Point mutations in a nanobody against a branched-chain amino acid ABC transporter substrate-binding protein

The starting design is a 117-residue nanobody that sits on a helical face of its target, a branched-chain amino acid ABC transporter substrate-binding protein from Bacillota. All structures and binding changes here are computed predictions, not measurements.

Target sequence: MSIIETNKIDAMGISKDEEGLILMLADHLDWKNEPEHLTLLQDKINAYLGFIESNQHSDTYPNIVFEYYVIDVRFKYKATENCLKFFEAINTQLREFNIQVVKSED

Starting design: QLQLVESGGGLVQAGGSLRLSCTASGSYFWMGWFRQGPGKEREFVASILWDGSIIYYVDSVKGRFTISRDNAKNTLYLQMNSLKSEDTAVYYCAAREGIWGPGYDHWGKGTRVTVSS

This is the structural model for those sequences.
């Protein structure tokens, strides 16, 4: 994991419907130590949530009010079953804030 | 950290059982048990996600200890069976506030477990 200074994120862009902000998160860790991996992933997701809460995206997209936010996690190593359960648990708590965490595969 | 209060510790003979409880003032995303034996560093024992879907144990307690939580009572449990002298430690309840907080940043004062041979 790397430190993301000004933006605290790896990349971001506007969704195809132009109503949402997509924040991309690169996860390059293997799953040999799954408990530690999920802890670090939660810490990185928390940094993304702080970015959203503080409205830091307005530095890049001034005068845009987003309807929703997506934290899109790109895994180098396929997510485990527990990681998927972890995402489900996070999304249950985030639903009321119009934020979700997803994985994407090409 | 009056938010987490442990109970249930005590003196027990090897092979015996104890059940630890930790009453929390709210709902936490991860909760867990840690322990610190005499002259040792604090070590991880077990953890559980708020919905119970993910549970981890340190290898030395697998099959003997069971972590559980009752979210209606905001209470975390550790059932300790087949206790060994090496389980002697102060046991700490720990919690990670939601997805908004840093790592385990809430700790109880601990409850002492002494296992005599």
């Amino acid at each position: 994991m790397s430190i993301i200074e000004t933006n605290k994120i790896d990349a971001m862009g506007i969704s195809k419907d132009e109503e949402g902000l997509i924040l991309m998160l690169a996860d390059h860790l293997d799953w040999k130590n799954e408990p530690e991996h999920l802890t670090l992933l939660q810490d990185k997701i928390n940094a993304y949530l702080g970015f959203i809460e503080s409205n830091q995206h307005s530095d890049t997209y001034p005068n845009i009010v987003f309807e929703y936010y997506v934290i899109d996690v790109r895994f180098k190593y396929k997510a485990t079953e527990n990681c998927l359960k972890f995402f489900e648990a996070i999304n249950t708590q985030l639903r009321e804030f119009n934020i979700q965490v997803v994985k994407s595969e090409d | 950290q009056l938010q987490l209060v442990e109970s249930g510790g005590g003196l027990v003979q090897a092979g015996g059982s104890l059940r630890l409880s930790c009453t929390a003032s709210g709902s936490y995303f991860w909760m867990g048990w840690f322990r610190q034996g005499p002259g040792k560093e604090r070590e991880f024992v077990a953890s559980i996600l708020w919905d119970g879907s993910i549970i981890y144990y340190v290898d030395s307690v697998k099959g003997r200890f069971t972590i559980s939580r009752d979210n209606a009572k905001n209470t975390l449990y550790l059932q300790m069976n087949s206790l060994k002298s090496e389980d002697t430690a102060v046991y700490y309840c720990a919690a990670r506030e939601g997805i908004w907080g840093p790592g385990y940043d809430h700790w109880g004062k601990g409850t002492r477990v002494t296992v005599s041979s």

Numbering is sequential along each chain and follows no antibody scheme. The binder's first hypervariable loop, CDR1, lies against target Gln42 and the helix bearing Phe86 and Ile90. The CDR2 region reaches target Glu34, Pro35 and the stretch from Asn82 to Ala89, while CDR3 meets target Asp43, Asn46 and a hydrophobic patch around Leu49 and Leu94. Each variant is compared with its parent sequence, the best design up to that point.

Variant 1. Ile54→Leu alters a CDR2 residue that rests against target Asn82, Lys85 and Phe86. The mutation is predicted to loosen the binder's hold, and the parent sequence is kept. The variant cannot be placed reliably on the target, so its contacts are unknown. Since the two side chains are isomers, shape probably matters here.

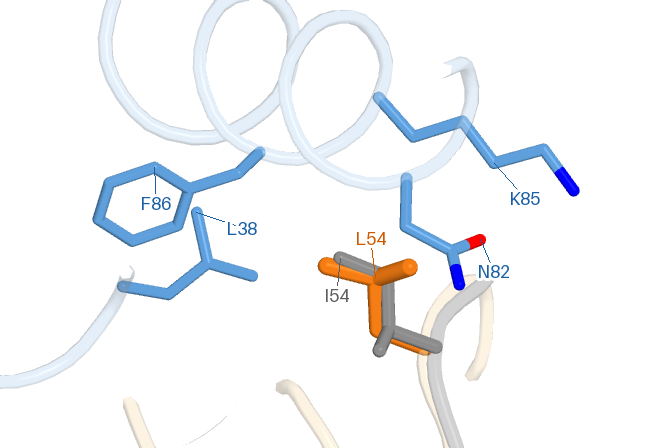
Ile54→Leu, with the old side chain gray, the new one orange, and target Leu38, Asn82, Lys85 and Phe86 blue. Throughout, dashed lines are the polar contacts of just the one model drawn; the discussion ignores those that don't recur across predictions.

Variant 2. Asp51→Leu replaces a CDR2 carboxylate that has no stable contact with the target. The binder is expected to bind about as tightly as before, and the parent sequence stays. Leucine also fails to engage the target, which may explain the indifference, although binder Gly101 loses its backbone hydrogen bond to target Asn46.

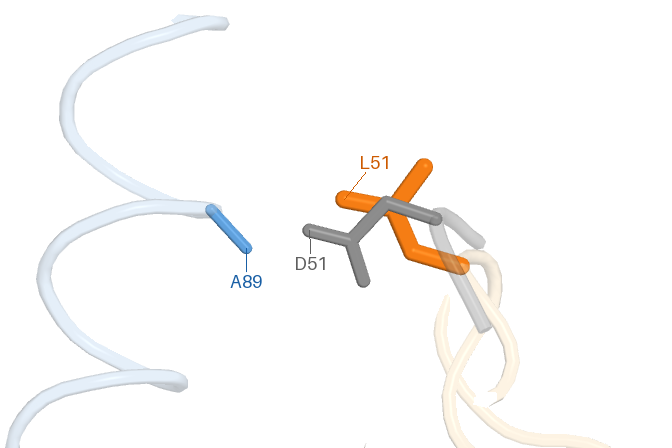
Asp51→Leu, shown with target Ala89.

Variant 3. Tyr56→Ile removes a ring beside CDR2 that lies against target Glu34 and Pro35 and hydrogen-bonds to Glu34. The result is a predicted loss of affinity, so Tyr56 is retained. No dependable binding geometry emerges. Isoleucine lacks both the hydroxyl and the reach of tyrosine, and either could account for the loss.

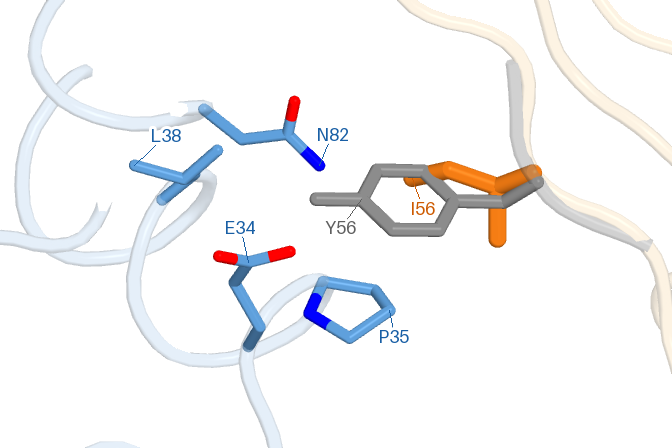
Tyr56→Ile laid onto the parent pose, with target Glu34, Pro35, Leu38 and Asn82.

Variant 4. Phe29→Gln changes a CDR1 residue nestled among target Gln42, Phe86, Ala89, Ile90 and Gln93. The mutation is predicted to weaken binding and is dropped. The variant's position on the target is uncertain, but a polar amide is probably a poor substitute for a ring on this largely nonpolar surface.

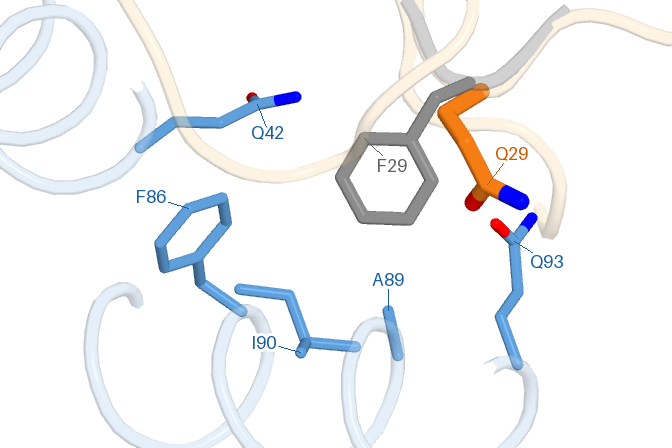
Phe29→Gln laid onto the parent pose, with target Gln42, Phe86, Ala89, Ile90 and Gln93.

Variant 5. Arg96→Tyr replaces a CDR3 residue that contacts target Gln42 and forms a salt bridge with Asp43. The change is computed to be strongly affinity-enhancing, and this variant becomes the parent sequence. Tyr96 lies against target Gln42 and Asp43 and hydrogen-bonds to Asn46 and to the side chain and backbone of Asp43. A backbone hydrogen bond to target Asn46 shifts from binder Ile99 to Gly98, and Ile99 gains contact with target Gln93. A neutral hydrogen-bonding group may suit this site better than a long cation that is costly to desolvate.

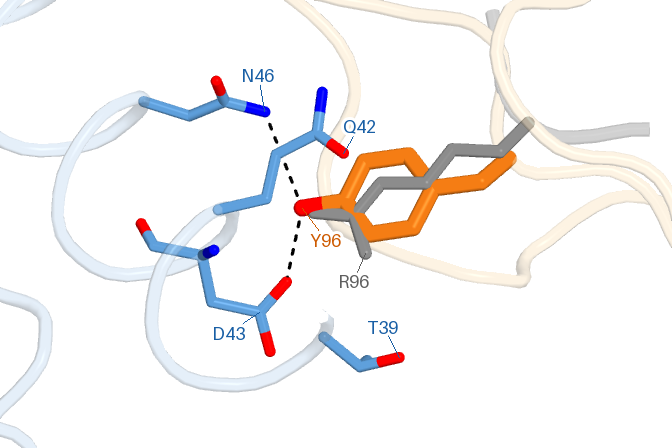
Arg96→Tyr, shown with target Thr39, Gln42, Asp43 and Asn46.

Variant 6. Ile54→Val shortens the side chain that meets target Asn82, Lys85 and Phe86. The modelled hold is looser than that of the parent sequence, and Ile54 stays. Valine still reaches target Asn82 and Lys85 but misses Phe86, while binder Leu49 settles against target Ala89. Together with the leucine variant, this suggests that both the length and the branching of isoleucine matter.

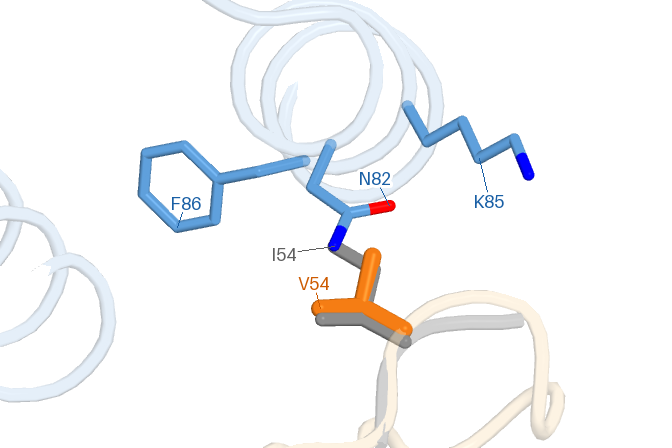
Ile54→Val, shown with target Asn82, Lys85 and Phe86.

Variant 7. Trp100→Leu exchanges a CDR3 indole that covers target Leu49, Glu53 and Phe97. The binder is expected to bind less tightly, so Trp100 is kept. Leu100 retains target Leu49 and forms a backbone hydrogen bond to Asn46, but no longer reaches Glu53 or Phe97. Binder Tyr96 loses its bond to target Asn46. New contacts from binder Leu49 and Trp50 to target Ala89, and from Trp50 to target Thr92, apparently do not make up for the missing aromatic surface.

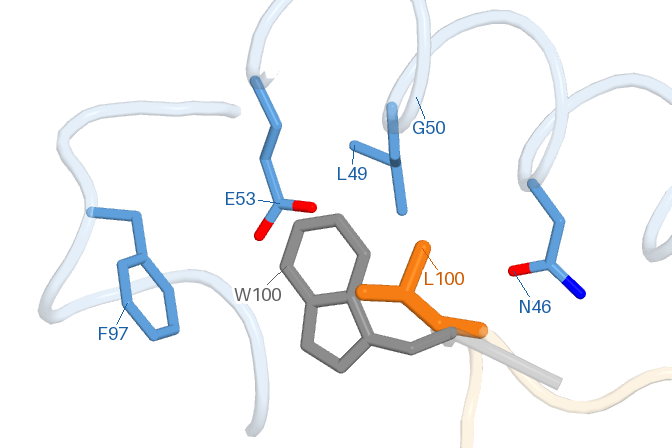
Trp100→Leu, shown with target Asn46, Leu49, Gly50, Glu53 and Phe97.

Variant 8. Pro102→Arg alters a CDR3 residue with no persistent target contact. The result is a large predicted gain in affinity, and the mutation joins Tyr96 in the parent sequence. Arg102 only grazes target Thr6 and Asp43, but binder Gly103 gains a backbone hydrogen bond to target Asp43, and binder Tyr56 now lies against target Asn82. With so little direct contact from arginine, the benefit may come from freeing the loop of proline's backbone constraint.

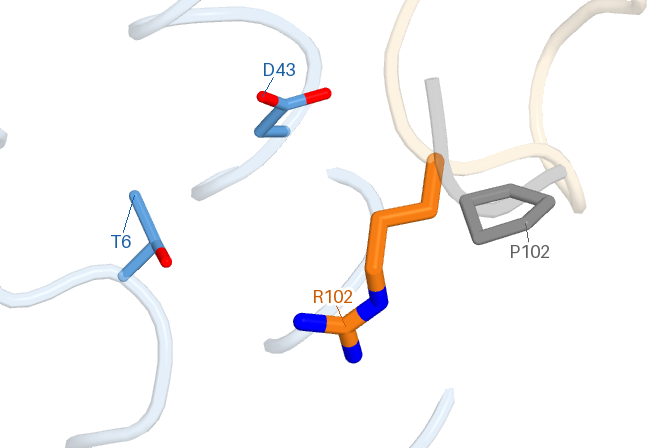
Pro102→Arg, shown with target Thr6 and Asp43.

Variant 9. Tyr96→Arg restores the starting residue where tyrosine now contacts target Thr39, Gln42 and Asp43 and hydrogen-bonds to Asp43 and Asn46. The mutation is predicted to weaken binding greatly and is not kept. Arginine touches target Gln42 and regains the Asp43 salt bridge, but tyrosine's hydrogen bonds disappear. Binder Trp30 and Phe44 also lose contact with target Leu38 and Pro35, respectively, and binder Tyr56 loses a hydrogen bond to target Asn82. Arginine here seems to disturb the seating of the whole binder.

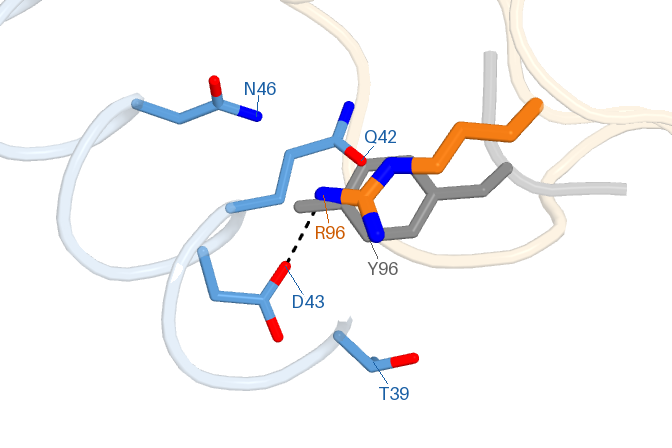
Tyr96→Arg, shown with target Thr39, Gln42, Asp43 and Asn46.

Variant 10. Arg102→Thr replaces the side chain that brushes target Thr6 and Asp43. The change is computed to be roughly affinity-neutral, and the parent sequence stands. Threonine makes only marginal contact with target Asp43. Positive charge thus appears dispensable, supporting the inference that the earlier gain comes from removing proline.

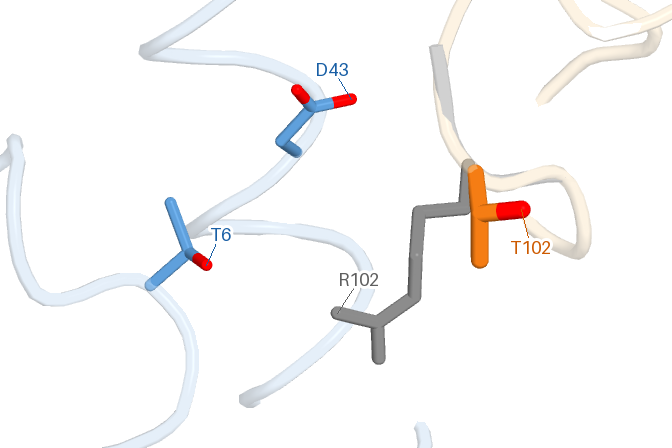
Arg102→Thr, shown with target Thr6 and Asp43.

Variant 11. Tyr96→Ser puts a small side chain in place of the one engaging target Thr39, Gln42, Asp43 and Asn46. The predicted hold is about as it was, and Tyr96 is carried forward. Serine hydrogen-bonds to target Gln42, and new backbone hydrogen bonds link binder Ser53 to target Lys85 and binder Glu97 and Ile99 to target Gln93. Binder Phe29 and Tyr56 lose their packing against target Gln42 and Asn82, respectively. The ring is evidently replaceable, so the advantage over arginine may lie in being uncharged and able to hydrogen-bond.

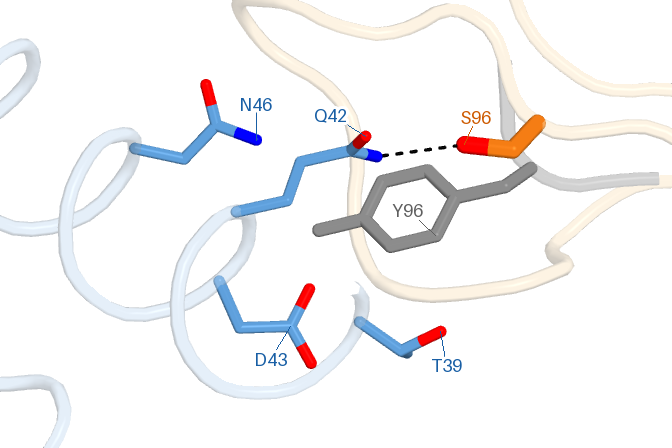
Tyr96→Ser, shown with target Thr39, Gln42, Asp43 and Asn46.

Variant 12. Trp30→Gln changes a CDR1 residue that sits against target Leu38 and Phe86 and hydrogen-bonds to Gln42. The binder is expected to bind far less tightly, and Trp30 stays. The prediction yields no trustworthy arrangement of the complex. Glutamine can still donate a hydrogen bond, so the loss probably reflects the indole's missing bulk and rigidity.

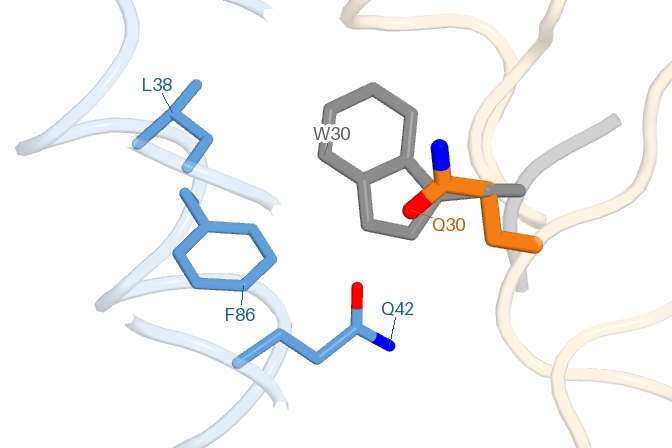
Trp30→Gln, shown with target Leu38, Gln42 and Phe86.

Variant 13. Ser47→Gly removes a small side chain at the edge of CDR2 that lightly touches target Pro35. Predicted affinity falls, and the parent sequence is kept. Glycine has no lasting target contact. Binder Phe44 and Tyr56 lose their packing against target Pro35 and Asn82, respectively, and binder Gly103 loses its bond to target Asp43. Serine may support the surrounding binding surface in a way that flexible glycine cannot.

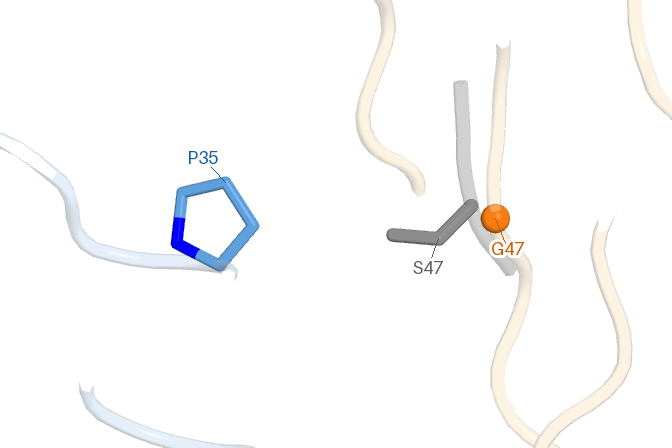
Ser47→Gly, shown with target Pro35.

Variant 14. Leu49→Phe enlarges a residue in the binder's CDR2 that only skims target Ala89. The mutation is predicted to weaken binding and is set aside. The ring presses against target Phe86 and Ala89, but binder Phe29 loses contact with target Phe86, and binder Ile99 with target Leu94. The added bulk probably competes with packing already in place.

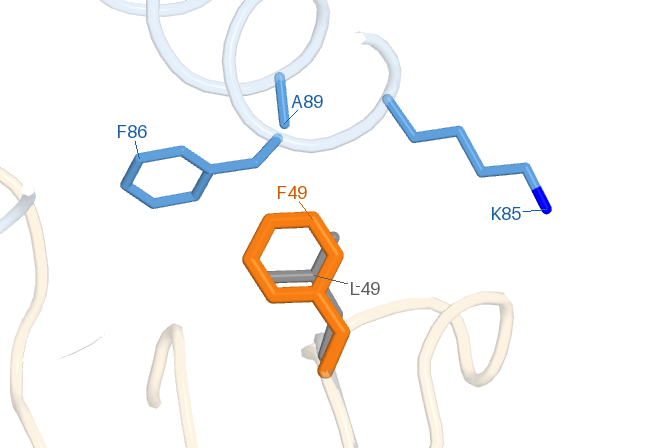
Binder Leu49→Phe, shown with target Lys85, Phe86 and Ala89.

Variant 15. Leu49→Ile changes the branching of the same binder residue beside target Ala89. The change is modelled as essentially affinity-neutral, and leucine is retained. Isoleucine makes only glancing contact with target Phe86 and Ala89, and is presumably small enough to leave its neighbours undisturbed.

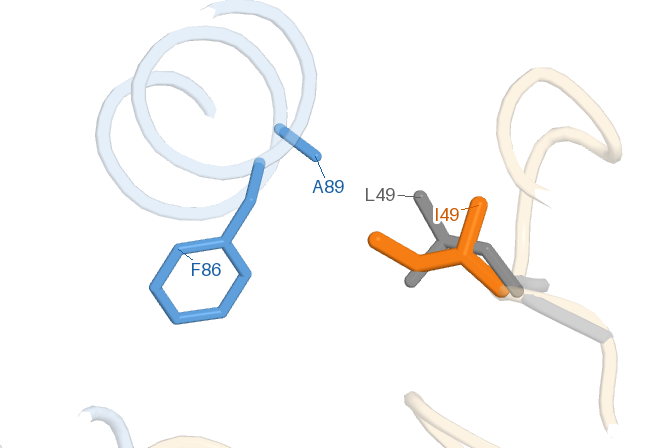
Binder Leu49→Ile, shown with target Phe86 and Ala89.

Variant 16. Trp30→Thr substitutes a short polar side chain for the indole that meets target Leu38, Gln42 and Phe86. The predicted hold is far looser, and the parent sequence stands. Threonine makes no sustained contact with the target, and binder Tyr56 loses its packing against target Asn82. As with glutamine, a smaller polar residue seems unable to fill the space that tryptophan occupies.

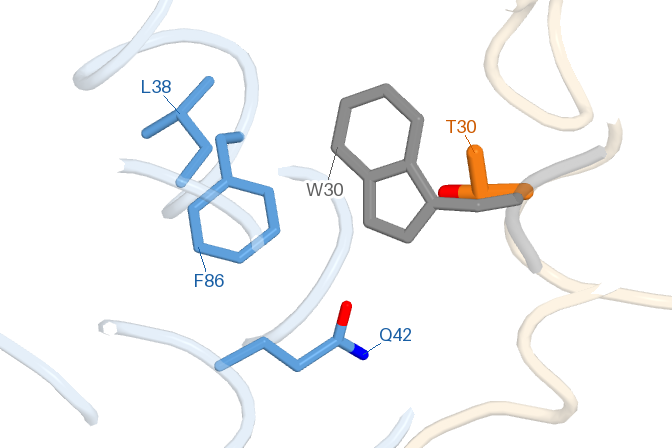
Trp30→Thr, shown with target Leu38, Gln42 and Phe86.

The best design overall is variant 8, which carries Arg96→Tyr and Pro102→Arg. It is predicted to bind far more tightly than the starting design, and its interface is modelled with confidence.

Final design: QLQLVESGGGLVQAGGSLRLSCTASGSYFWMGWFRQGPGKEREFVASILWDGSIIYYVDSVKGRFTISRDNAKNTLYLQMNSLKSEDTAVYYCAAYEGIWGRGYDHWGKGTRVTVSS

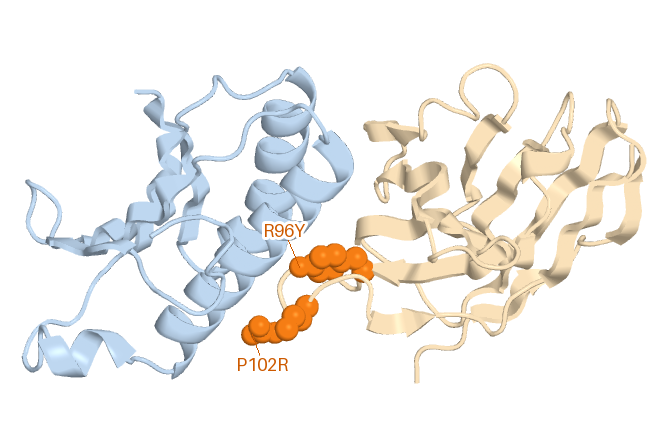
The final complex, with the target pale blue, the binder pale orange, and binder Tyr96 and Arg102 as orange spheres.

Against this target, the predictions favor a binder that lays large aromatic and hydrophobic side chains across the helices. Binder Phe29 and Trp30 cover the area around target Gln42 and Phe86, binder Ile54 fits against target Asn82, Lys85 and Phe86, binder Tyr56 engages target Glu34 and Pro35, and binder Trp100 covers target Leu49 and Glu53. Every replacement tried at these positions lowers predicted affinity, including conservative ones at Ile54. Binder Ile99 also contributes hydrophobic packing, although no variant tests it.

Around target Asp43 and Asn46, the predictions favor hydrogen bonds from the CDR3 backbone, a neutral hydroxyl-bearing residue such as tyrosine or serine at binder position 96, and a less constrained residue such as arginine or threonine at 102. Among the binder's supporting positions, they favor serine at 47 and leucine or isoleucine at 49. They disfavor arginine at 96 despite its salt bridge, proline at 102, glycine at 47, phenylalanine at 49, and smaller polar residues at 29 and especially 30.